# Shaping a Minibinder for a Salinibacter RES Domain Protein

The target was a RES domain-containing protein from Salinibacter, possibly a single domain of a longer chain. Its binding site spanned strands, helices and loops, and combined basic side chains with tyrosine and proline rings.

Target sequence: MSKTTAWRITSEKYAETAFSGEGAKEYGGRFNSPGTPVVYTSESISLATLELLAKAGRRQRLSDRIVLPVAFDEPQVIAHDEKDLPEGWAARPYGPASQQVGDEWVQSEASLILRVPSVVVPAECNYLINPGHPEFGELEIGEPRPLNPDPRLPAD

Starting minibinder, 94 residues: MSVKELMELFKENVEEVEPGVYRFIQPMENGLLLTLYIDLKTKEVILIVRDSKGIIEYDEVASISGMNEEEILKAAKASYSRYMGAMHEVYYGN

Structure prediction before any mutation:
């Protein structure tokens, strides 16, 4: 079976909890309301970087960032294209329409991974991970690497 | 800060600065100042975070058209939570 690799940028300080979903659980995200843990990863390091830059604007904290690869099997993924998502899923700011998608997906345990289109780069995808899913232990989390951002990118 | 604490904060610390416009101000870490407006005239929740020099570091505008009072307070809380989540990701990566 082919493996898919996705990428998550985190701080060195929080590498051990990078796949806990606690930040999303506390504050919510585009695809989860507060109270639902979700881990957000991207199909590429470049998309993960753009997702972070889009969120933080001028207050980028790219220094001391690490990137973590995570690998999983294609059958563990449910894919949602734009046609599968409710009206308003791409709203800025995000709201309940897309949040309910992730909340229901987590609660149903329908899959370990949910693939969704990126609002930042619509031709590309993010991979959501349900940290409470029975198959969570099957994830292959690789060694962290320094992000080492180009100095021309916004920095602290 | 818990969701319960946030709801209590908004209820007791929002100031009506002119008819139909409510303001909440919170000093943040690193010299940032968060200001949240509920503007019933424009039907908007507006969140702005400025540094000590007054430069905008983050802003967001969300519509509250058609919402009742309870829904408006939830929208203001959601705006605050989106900012806190973004900064949590920026500072902690989690």
């Amino acid at each position: 079976m082919s493996k898919t690799t996705a990428w998550r940028i985190t701080s060195e300080k929080y590498a051990e909890t990078a796949f806990s979903g606690e930040g999303a659980k506390e504050y919510g995200g585009r695809f989860n309301s507060p109270g639902t843990p979700v881990v957000y990863t991207s199909e590429s390091i470049s998309l993960a970087t753009l997702e972070l830059l889009a969120k933080a604007g001028r207050r980028q904290r790219l220094s001391d960032r690490i990137v973590l690869p995570v690998a999983f099997d294609e059958p563990q993924v449910i894919a949602h294209d734009e046609k599968d998502l409710p009206e308003g899923w791409a709203a800025r700011p995000y709201g309940p329409a897309s949040q309910q998608v992730g909340d229901e997906w987590v609660q149903s345990e329908a899959s370990l991974i949910l693939r969704v289109p990126s609002v930042v780069v619509p031709a590309e995808c993010n991979y959501l991970i349900n940290p409470g899913h029975p198959e969570f232990g099957e994830l292959e989390i690789g060694e962290p690497r320094p992000l080492n951002p180009d100095p021309r990118l916004p920095a602290d | 800060m818990s969701v319960k604490e946030l709801m209590e904060l908004f209820k007791e610390n929002v100031e009506e600065v002119e008819p139909g416009v409510y303001r909440f101000i919170q000093p943040m870490e690193n010299g940032l100042l968060l200001t949240l407006y509920i503007d019933l005239k424009t039907k908007e929740v507006i969140l702005i975070v400025r540094d000590s020099k007054g430069i905008i570091e983050y802003d967001e505008v969300a519509s509250i058209s058609g919402m009742n009072e309870e829904e408006i307070l939830k929208a203001a809380k959601a705006s605050y939570s989106r900012y806190m989540g973004a900064m949590h990701e920026v500072y902690y990566g989690n």

The binder initially engaged this site mainly through strand 5 and helix 2. The strand lay against target Arg59 and Pro93, while the helix ran past target Tyr94, Tyr27 and Lys55 toward Ser11 and Tyr14. All structures and changes in binding described here were computed, not measured. Each mutant was built on, and compared with, the working design, meaning the best design up to that point.

## The strands and the N-terminal region

The first mutant carried K43N, and its predicted binding resembled that of the working design. Neither lysine nor asparagine at this position in strand 4 made a lasting contact with the target, so the lost charge apparently had no partner there. The substitution was not kept.

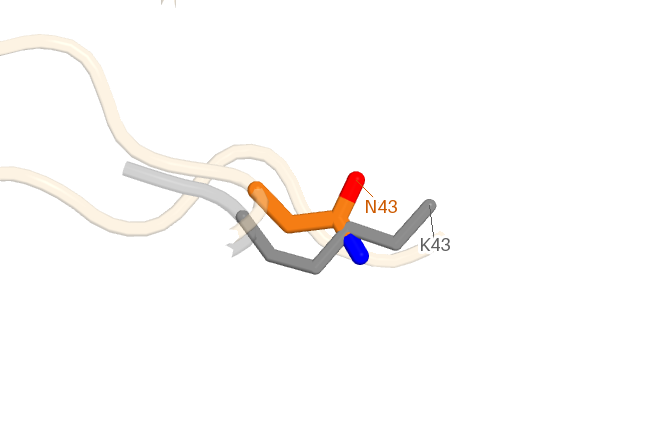
K43N is shown with the old side chain in gray and the new in orange; target residues, blue in close-ups, are too distant to appear here. Each close-up shows one of several predicted models, with close polar atoms joined by dashes; some don't hold up in repeat predictions, and the text doesn't count them.

Relative to the working design, S63N in strand 5 left the modelled association about the same. Neither small polar side chain engaged the target steadily. Binder Tyr91 lost its contact with target Arg61 at no evident cost, and the starting sequence remained in place.

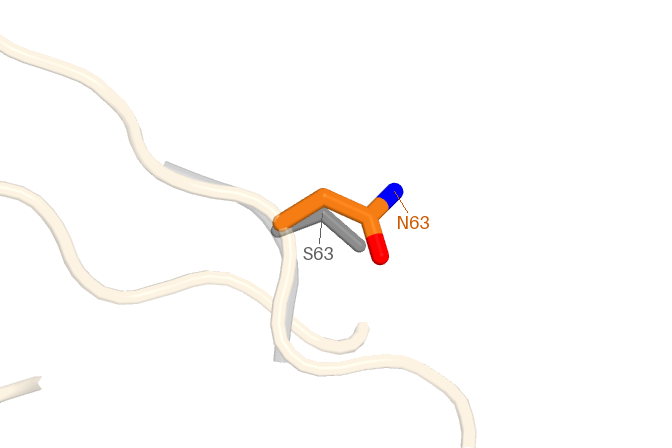
S63N is shown with no target residue near enough to draw.

With S2T and L9K engineered into the binder, the target was predicted to find it an essentially unchanged partner. Position 2 lay in the opening loop and position 9 in helix 1, and neither held a steady contact before or after substitution. Both changes were set aside.

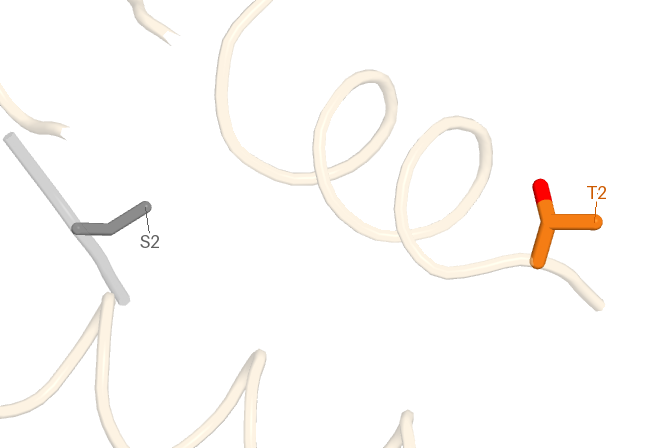
S2T is shown with the old binder laid onto the new pose and no target residue in range.

## Strand 5 and helix 2

The next mutant combined E57V in strand 5 with E89H in helix 2, and its predicted binding trailed that of the working design. Binder Glu57 had formed a salt bridge with target Arg59. Valine still rested against that arginine and added a main-chain hydrogen bond with target Arg58, but could not pair charges. Binder Glu89 had leaned on target Lys55 and hydrogen-bonded through its backbone to target Arg65, whereas histidine only grazed target Arg8. Removing two acids from beside a basic surface plausibly hurt, although their separate effects were unresolved. The pair was rejected.

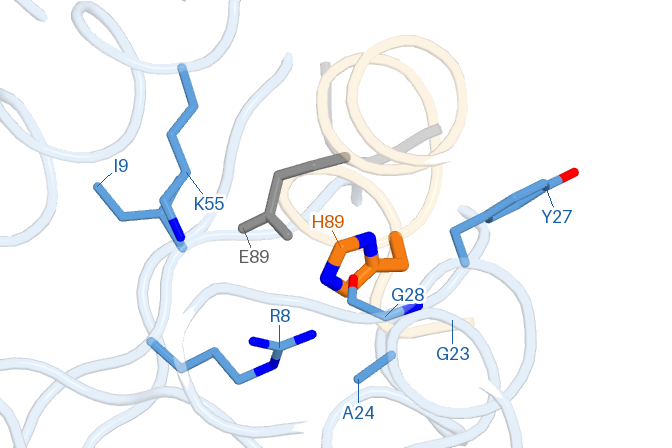
E89H is shown among target residues including Arg8, Tyr27 and Lys55.

The strand 5 substitution Y58S greatly weakened the computed association relative to the working design. Binder Tyr58 had only brushed target Lys55, yet the serine mutant could not be placed reliably on the target. So slight a contact did not explain the loss; the ring may instead have supported the binder's own fold. Tyrosine was retained.

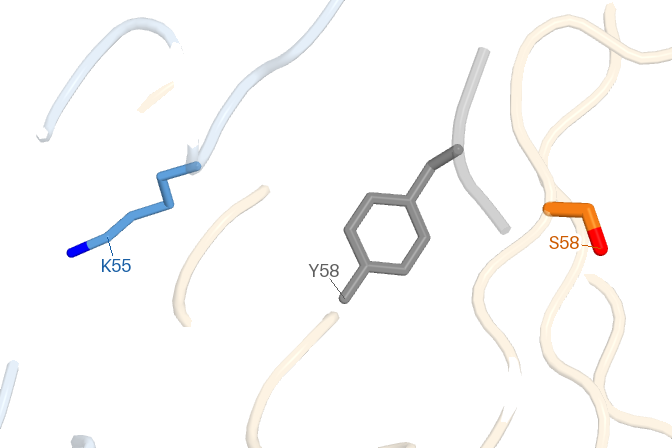
Y58S is shown near target Lys55, with the mutant laid onto the earlier design's pose.

When A75E and Y80F were introduced into helix 2, the target was predicted to find the binder a tighter partner. Neither position touched the target steadily in either form. New contacts appeared elsewhere, between binder Val3 and target Tyr27 and between binder Ile55 and target Arg58. A subtle adjustment in how the binder sat could have been responsible, but neither substitution could be credited alone. This mutant became the working design.

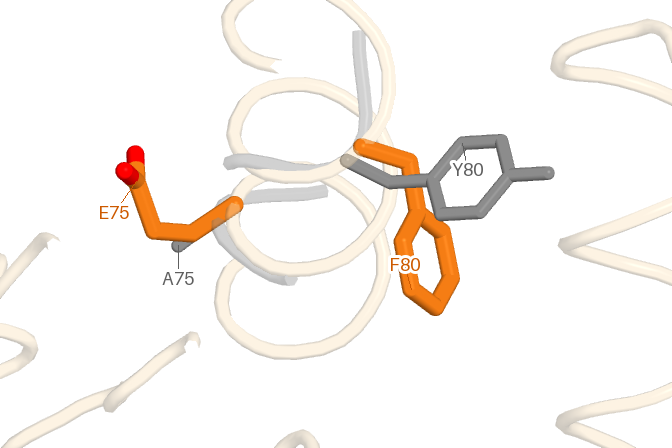
A75E and Y80F are shown with no target residue close enough to include.

Predicted binding by the mutant carrying D51N and E60A fell far behind that of the new working design. Binder Asp51, in a loop, had made a glancing contact with target Arg59, and binder Glu60, in strand 5, had lain against target Pro93. Neither replacement maintained its contact, and binder Ile55 parted from target Arg58. Alanine was probably too short to reach the proline, and the loss of two negative charges may also have mattered. Both were discarded.

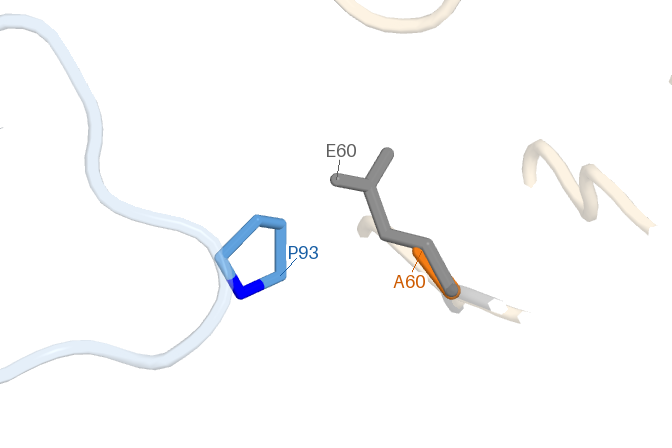
E60A is shown beside target Pro93.

Compared with the working design, A62L in strand 5 together with A86T in helix 2 sharply weakened the modelled association. Leucine met target Pro93 as alanine had, and threonine pressed against target Lys55, which Ala86 had scarcely reached. The contact of binder Ile55 with target Arg58 again disappeared. These contacts offered no clear explanation, though one or both larger side chains may have crowded a close fit. The alanines stayed.

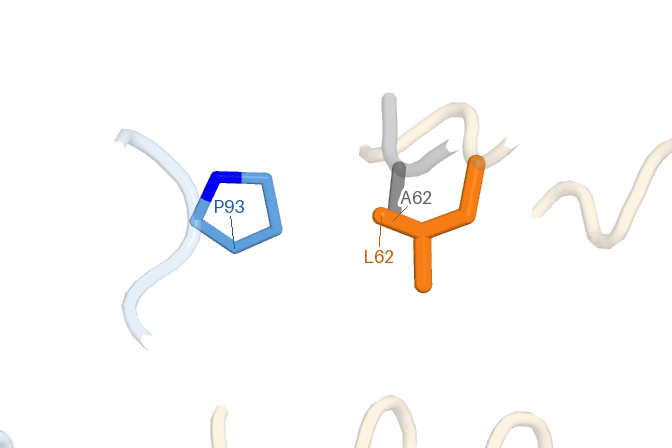
A62L is shown next to target Pro93.

With E57L in strand 5 and N94Q at the C-terminus, the binder was expected to be much the same partner for the target. Leucine preserved the packing against target Arg59 without the salt bridge. Binder Asn94 had only skimmed the surface, whereas glutamine hydrogen-bonded to target Thr17 and, through its backbone, to target Arg8. The backbone of binder Tyr92 also gained a bond to target Thr10, while binder Ile55 left target Arg58. Either gains offset losses, or the salt bridge and the Ile55 contact mattered little. The pair was not carried forward.

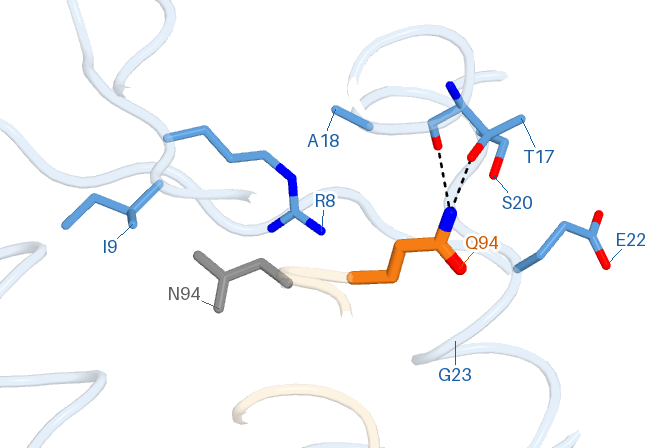
N94Q is shown among target residues including Arg8, Thr17 and Glu22.

The R82M mutant, altered in helix 2, trailed the working design by a wide margin in predicted binding. Binder Arg82 had stretched along target Pro93 and Tyr94 and hydrogen-bonded to the Tyr94 backbone. With methionine, no dependable binding arrangement emerged. Methionine offered a long, flexible side chain but no hydrogen-bond donor, suggesting that arginine's polar tip helped anchor the helix. Arginine was kept.

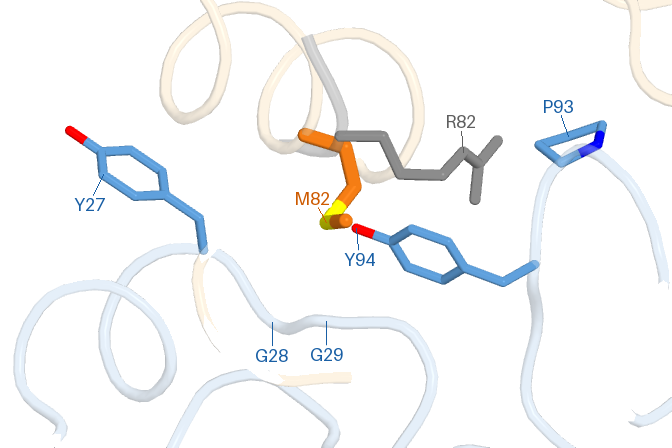
R82M is shown near target Tyr27, Pro93 and Tyr94, with the mutant laid onto the earlier design's pose.

## The tip of helix 2, the tail and strand 5

Relative to the working design, Y92K at the tip of helix 2 greatly strengthened the predicted association. Tyrosine had rested on target Tyr14 and bonded through its backbone to target Ser11. Lysine preserved both interactions, and its backbone added hydrogen bonds to target Thr10 and the main chain of Ser11. Nearby, binder His88 gained a contact with target Gly23, and binder Asn94 packed against and hydrogen-bonded to target Thr17. No salt bridge to the lysine appeared, so the slimmer side chain may simply have let the helix tip and tail settle closer. Y92K joined the working design.

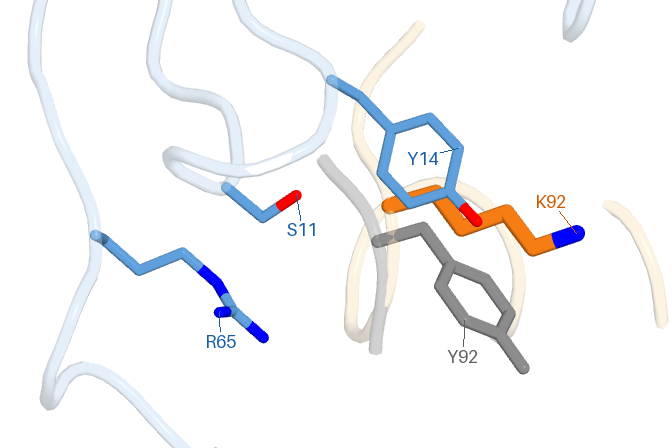
Y92K is shown with target Ser11, Tyr14 and Arg65.

Once V90D in helix 2 and N94I in the tail were added, the target was predicted to find the binder a far looser partner. Binder Val90 had sat against target Ala56, its backbone bonded to target Arg65. Aspartate instead met target Arg8, Thr10 and Tyr14 as the binder shifted position. Binder Asn94 had hydrogen-bonded with target Thr17, Ser20, Glu22 and Gly23, whereas isoleucine lay against target Tyr40, Glu51 and Asn126. Each substitution reversed the polar or nonpolar character of a contact residue, so either could have contributed. Neither was adopted.

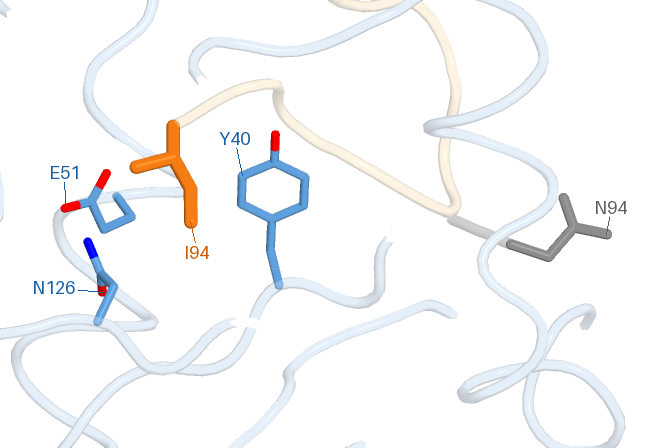
N94I is shown with target Tyr40, Glu51 and Asn126, the old binder laid onto the new pose.

Computed binding by the mutant bearing V61L in strand 5 and G93N in the tail lagged far behind that of the working design. Binder Val61 had lightly touched target Arg92 and Pro93, and the backbone of binder Gly93 had bonded to target Arg8 and Thr10. The mutant's placement was uncertain. Glycine may have allowed a close approach that asparagine could not, or leucine may have disturbed the strand. The working design stood.

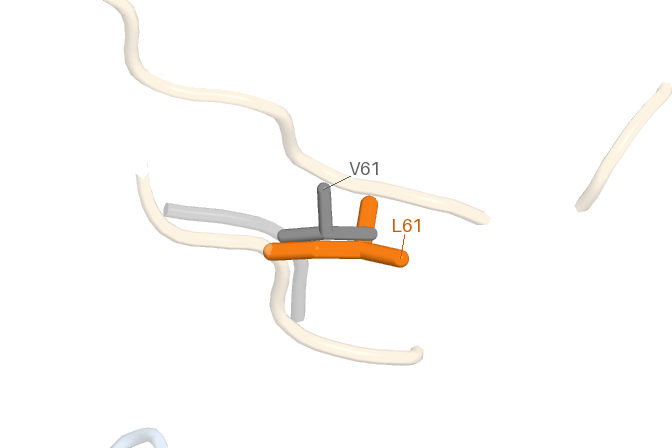
V61L is shown with the mutant laid onto the earlier design's pose and no target residue in range.

Against the same working design, Y58E in strand 5 with E89D in helix 2 severely weakened the predicted association. Binder Tyr58 had grazed target Lys55, while binder Glu89 had packed against that lysine and formed a salt bridge with target Arg8. No reliable complex was obtained. The shorter aspartate might have missed the arginine, but the earlier Y58S result suggested that losing the ring could have sufficed. Both were dropped.

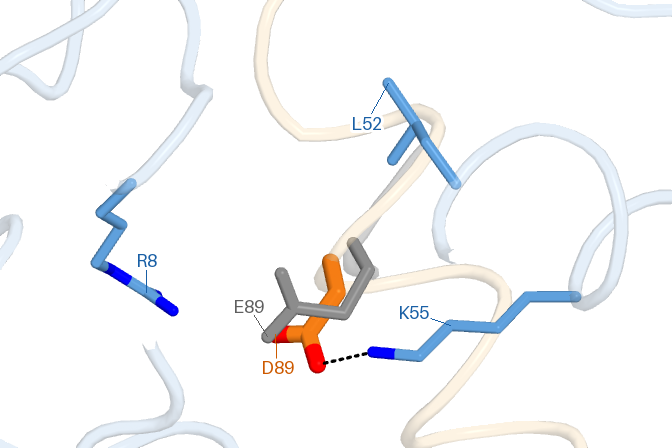
E89D is shown with target Arg8, Leu52 and Lys55.

Engineered in alone, V90D was predicted to make the binder a much looser partner. Aspartate again abandoned target Ala56 for a salt bridge with target Arg8, and the binder again shifted. Binder Glu89 lost target Arg8 and Lys55, and binder His88 lost target Gly23. V90D was therefore damaging even without N94I, probably because a charge suited the nonpolar Ala56 contact poorly. The new salt bridge did not compensate, and valine was retained.

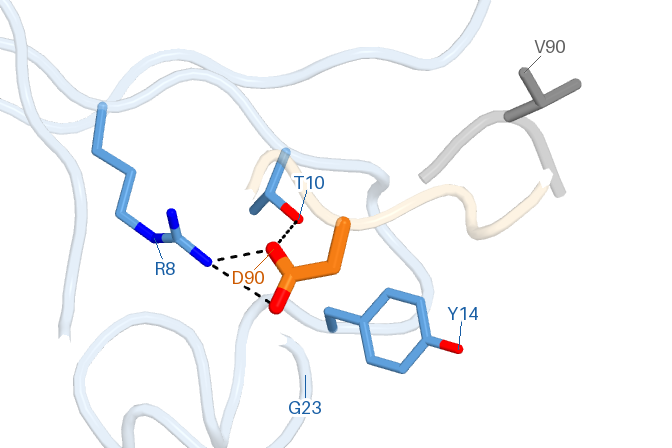
V90D is shown with target Arg8, Thr10, Tyr14 and Gly23, the old binder laid onto the new pose.

## The interface as a whole

The best design carried A75E, Y80F and Y92K, and its predicted binding far surpassed that of the start, with a confidently modelled interface.

Final sequence: MSVKELMELFKENVEEVEPGVYRFIQPMENGLLLTLYIDLKTKEVILIVRDSKGIIEYDEVASISGMNEEEILKEAKASFSRYMGAMHEVYKGN

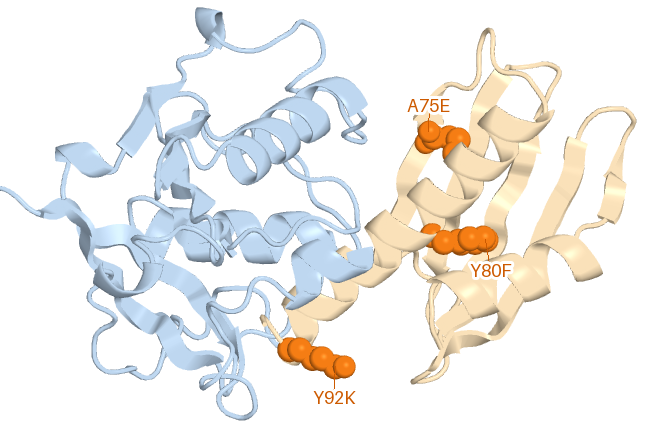
The final complex is shown with the target in pale blue, the binder in pale orange, and the side chains from A75E, Y80F and Y92K as orange spheres.

The predictions favored an interface carried by helix 2 and the tail: arginine at binder position 82 for target Pro93 and Tyr94, nonpolar valine at 90 for target Ala56, and lysine rather than tyrosine at 92 beside target Ser11 and Tyr14. Paired substitutions gave less direct support for glutamate at binder positions 60 and 89, small residues at 62, 86 and 93, and Glu75 together with Phe80. A polar amide at 94 fitted the modelled hydrogen bonds, although its contribution was never isolated.

The predictions disfavored aspartate at 90, methionine at 82, and loss of the ring at 58 despite its slight contact. More tentatively, they argued against stripping several acids from beside this basic site or adding bulk where the binder already approached closely.